# Mutations in a minibinder against a thiol-disulfide isomerase/thioredoxin

The target was a thiol-disulfide isomerase/thioredoxin from Gammaproteobacteria. Its site was largely helical, with a hydrophobic patch bordered by acidic and basic side chains. All structures were models, so every effect on binding was predicted rather than measured.

Target sequence: MAHFYEYLEFSSDEDRENQLEVYVDVKLEAETEEKLKAVGVQGDWLVMAEPYCPDCVEIVAYFQRMTKLNPNINVKYVSRKDNKDRKHFDSDEQQQAVISAQKIPSIFDIRNGKTELVLCEFPQFLKQKMEAEPEKFDELKADFRMGKFGKQVEAELLEILTKA

Starting binder, 92 residues: GKVTITQRFYDKNGNEIAVITVELDDEEDEDEEDEEIEIEIVEDEPDIEDLYYTADYYMWKALKERGLEHAFSGLRRAMAQAFAELRRALAQ

In the starting model, binder Y53 lay against target F4, L8, L20 and Y23. Binder D47 and D50 paired with target K68, and D50 also with target R65, while binder Y57, W60 and F72 covered the acidic stretch around target E17 and E21. Each variant was made from, and compared with, the best design at that point, called the parent.

## Y to W at position 53

Mutating Y to W at position 53 made predicted binding much weaker. From the binder's first helix, tryptophan kept target L8 and L20 but exchanged F4 and Y23 for Y5 and R16. The larger ring probably fitted the hydrophobic patch less well.

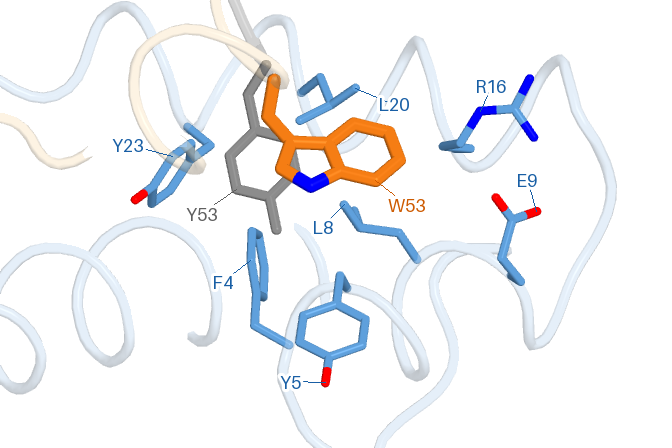
Y to W at position 53, with the old side chain gray, the new one orange and target residues, including F4, L8, L20 and Y23, blue. Only one of the repeated predictions is pictured each time, with dashes for its possible hydrogen bonds; a bond that most other predictions lack is treated as absent in the text.

## D to Q at position 47

With D to Q at position 47, predicted affinity decreased sharply. This loop residue lost its salt bridge to target K68, the binder shifted, and binder D50 lost its bridge to target R65. The negative charge may have helped position the neighboring helix.

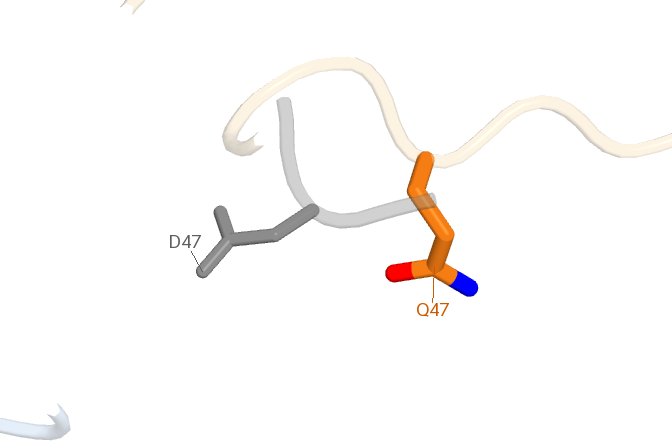
D to Q at position 47, with the parent overlaid on the new pose.

## Y to S at position 57

The mutation Y to S at position 57 was computed to be highly unfavorable. The first-helix tyrosine had rested against target E21 and hydrogen-bonded to it. Serine was presumably too short to do the same, although the variant could not be placed reliably on the target.

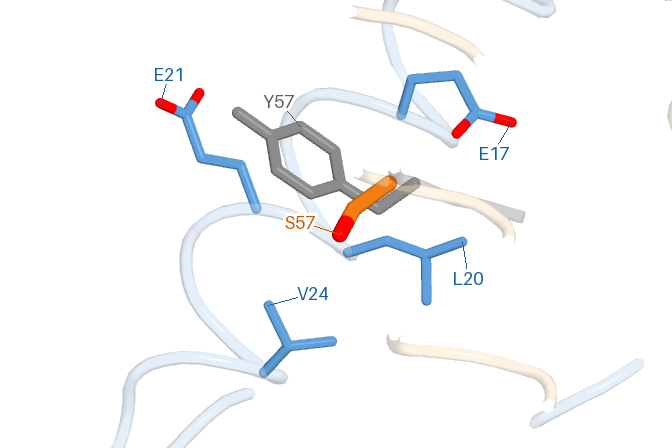
Y to S at position 57, overlaid on the parent's pose near target L20, E21 and V24.

## E to D at position 43 and D to T at position 56

Combining E to D at position 43 with D to T at position 56 greatly decreased predicted affinity. Binder E43, in the loop, had no stable target contact, whereas D56, in the first helix, touched target L20 near the like-charged E17. No dependable binding arrangement emerged, and the two effects could not be separated.

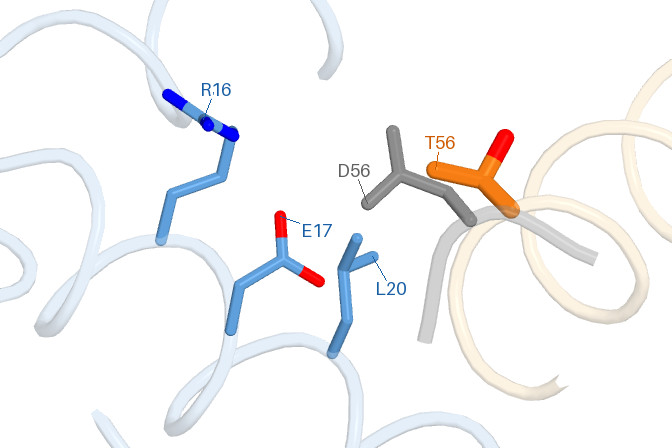
D to T at position 56, beside target R16, E17 and L20.

## F to H at position 72

The modelled interface improved with F to H at position 72, and this variant became the parent. In the second helix, phenylalanine had lain against target E17, whereas histidine only grazed R16 and E17. Elsewhere, binder E49 gained a salt bridge to target K68. A polar ring may have suited these charged surroundings, but its sparse contacts did not explain the gain.

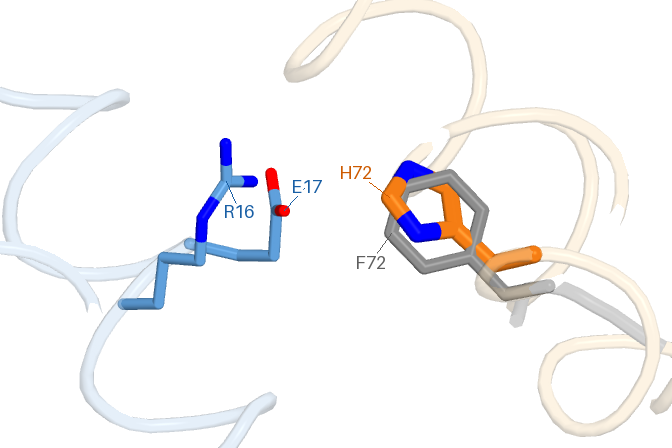
F to H at position 72, near target R16 and E17.

## D to S at position 44 and E to Y at position 45

Together, D to S at position 44 and E to Y at position 45 made predicted binding stronger, and both were carried forward. Neither loop residue had previously held a stable target contact. Now S44 touched target K27, while Y45 hydrogen-bonded to target E33 and the L28 backbone and lay against E33, R65 and L69. Binder Y57 also gained contact with target L20 and V24. The pair probably helped by extending the interface, though their separate contributions were unresolved.

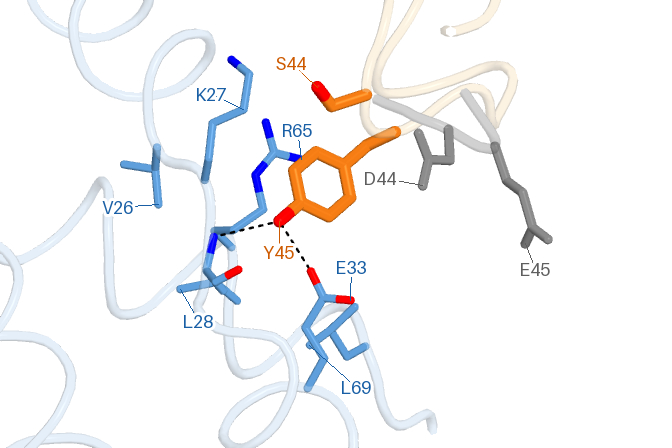
D to S at position 44 and E to Y at position 45, with the parent overlaid on the new pose near target K27, L28, E33, R65 and L69.

## Y to R at position 57

Predicted affinity decreased steeply after Y to R at position 57. Arginine formed a salt bridge with target E21 and still touched V24, but lost L20, and binder D50 stopped packing against target Y23. Complementary charge apparently could not replace the aromatic ring.

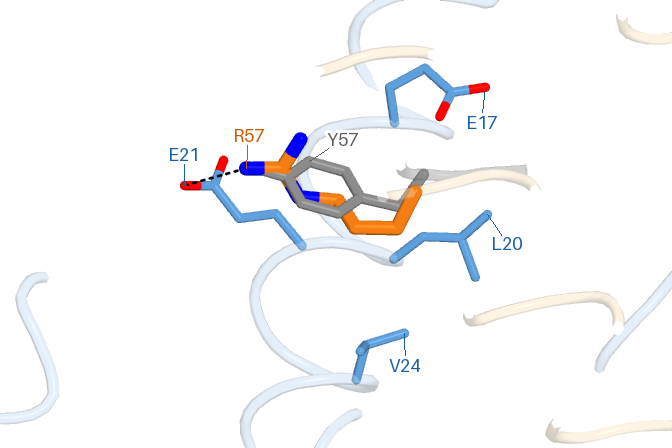
Y to R at position 57, with target L20, E21 and V24.

## S to D at position 44 and Y to W at position 53

Pairing S to D at position 44 with Y to W at position 53 was computed to be strongly unfavorable. Binder S44 had touched target K27 and binder Y53 the hydrophobic patch, but the variant's placement was too uncertain to assign new contacts. Tryptophan had already been unfavorable alone, so it may have accounted for much of the loss.

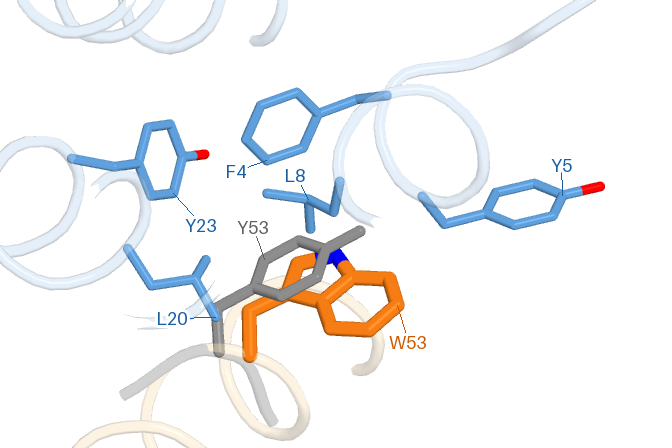
Y to W at position 53, among target F4, Y5, L8, L20 and Y23.

## D to E at position 56

Changing D to E at position 56 increased predicted affinity and gave the next parent. Glutamate kept the salt bridge to target R16 and the L20 contact that aspartate had made, and added packing against target E17 despite their like charges. Binder H72 also reached target D13, although some contacts disappeared, including that of binder Y53 with target Y23. The extra methylene plausibly allowed closer packing.

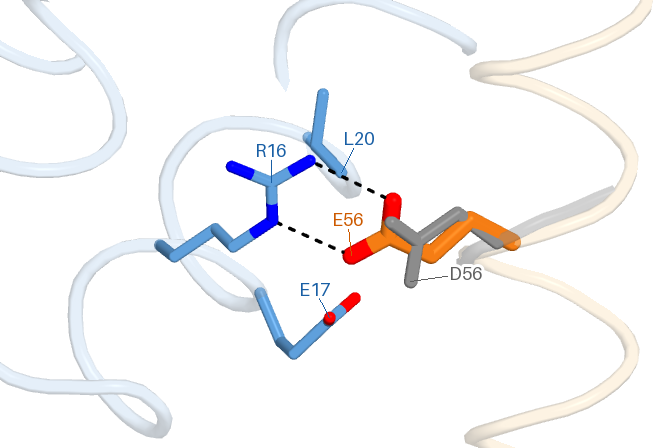
D to E at position 56, next to target R16, E17 and L20.

## E to D at position 56 and W to V at position 60

The modelled interface deteriorated markedly with E to D at position 56 and W to V at position 60. Aspartate kept the bridge to target R16 but no longer packed against E17 or L20. Valine, in the first helix, touched target E17 as tryptophan had, while binder H72 lost target D13 and E17. Shrinking both side chains probably left this surface less well covered, despite a new bridge from binder K64 to target E17.

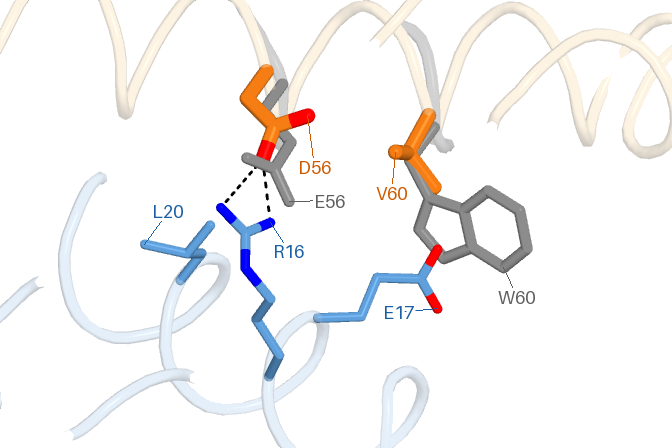
E to D at position 56 and W to V at position 60, near target R16, E17 and L20.

## Q to F at position 7 and Y to E at position 45

Predicted binding was weaker with Q to F at position 7 and Y to E at position 45. Position 7, in the first strand, had no lasting target contact in either form. Glutamate at 45 lost the tyrosine's contacts with target L28, E33, R65 and L69, and binder S44 and E49 released target K27 and K68, respectively. The loop mutation was the likelier cause, though it was not tested alone.

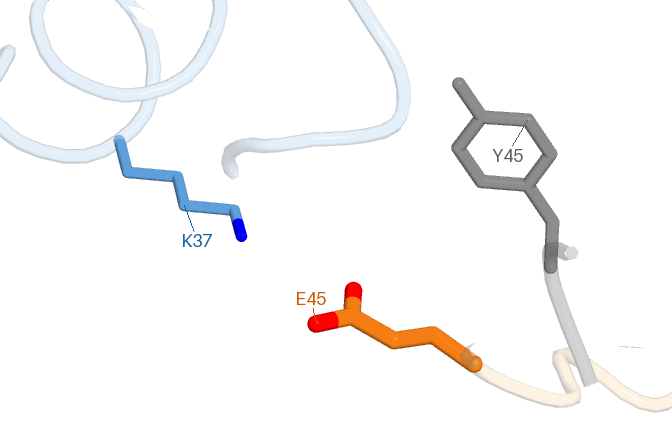
Y to E at position 45, with the parent overlaid on the new pose near target K37.

## D to A at position 47

The mutation D to A at position 47 produced a large decrease in predicted affinity. The salt bridge to target K68 vanished and the binder sat differently. As with glutamine, a neutral side chain displaced the binder, suggesting that the charge served as an anchor.

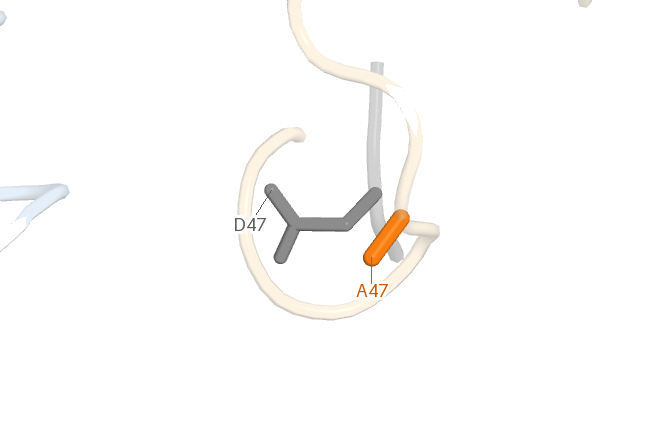
D to A at position 47, with the parent superimposed on the new pose.

## D to M at position 50

With D to M at position 50, the modelled interface deteriorated severely. This first-helix aspartate had bridged target R65 and K68 and hydrogen-bonded to Y23. Methionine, lacking the carboxylate, touched target V24 instead. The binder shifted, and its loop lost the contact with target K27 and the hydrogen bonds to L28 and E33.

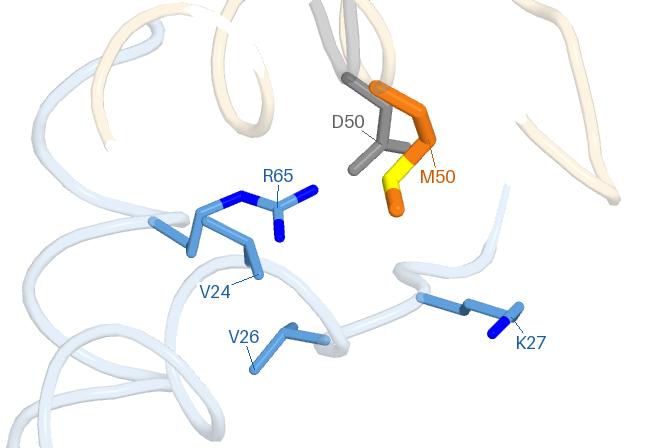
D to M at position 50, with the parent overlaid on the new pose near target V24, V26, K27 and R65.

## D to S at position 50

Mutating D to S at position 50 left predicted binding far weaker. The complex could not be modelled with confidence. Serine, though polar, probably lacked the charge and reach to hold target Y23, R65 and K68 together.

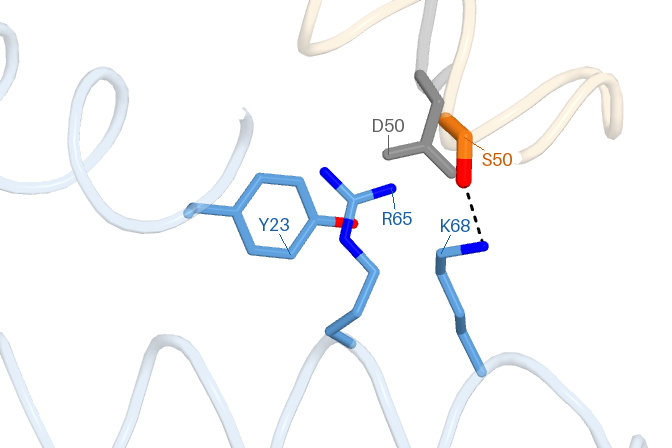
D to S at position 50, beside target Y23, R65 and K68.

## Y to K at position 45 and Y to R at position 57

The combination of Y to K at position 45 and Y to R at position 57 was computed to be very unfavorable. Lysine kept none of the loop tyrosine's contacts, and binder S44 lost target K27. Arginine still touched target E21 and V24 but traded the E21 hydrogen bond for a salt bridge to target D25. It had been unfavorable alone, so the lysine's share was uncertain.

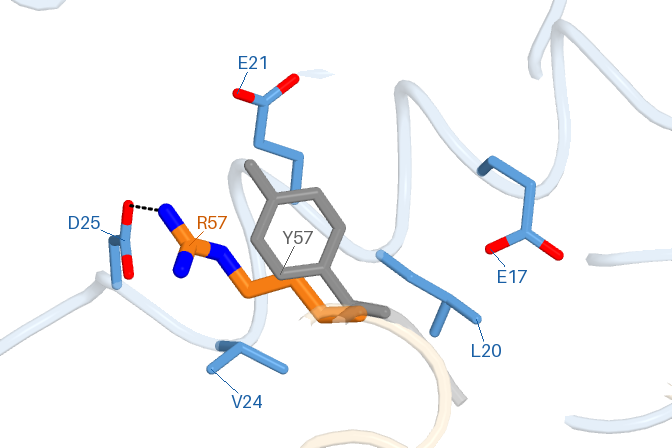
Y to R at position 57, near target E21, V24 and D25.

## The best design and what the predictions favored

The best design carried D to S at position 44, E to Y at position 45, D to E at position 56 and F to H at position 72. Its interface was modelled with confidence, and its predicted binding was much stronger than that of the starting binder.

Final binder: GKVTITQRFYDKNGNEIAVITVELDDEEDEDEEDEEIEIEIVESYPDIEDLYYTAEYYMWKALKERGLEHAHSGLRRAMAQAFAELRRALAQ

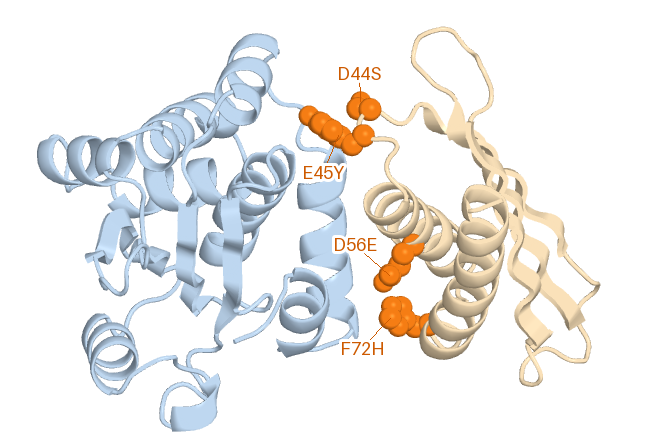
The final complex, with the target pale blue, the binder pale orange and the side chains that differ from the start as orange spheres.

The predictions favored aspartates at binder positions 47 and 50, facing the basic patch of target R65 and K68. They also favored tyrosine at 53 on the hydrophobic patch, tyrosine at 57 against target E21 and V24, and a loop with S44 and Y45 reaching target K27, L28 and E33. Around target R16 and E17, the preferred binder set was the longer acid E56, the bulky W60 and the polar ring of H72. They disfavored neutralizing either aspartate, enlarging 53 to tryptophan, shrinking 56 and 60 together, and placing serine or arginine at 57, even when a new salt bridge formed. Neither acidic nor basic side chains at 45 reproduced tyrosine's modelled combination of packing and hydrogen bonds.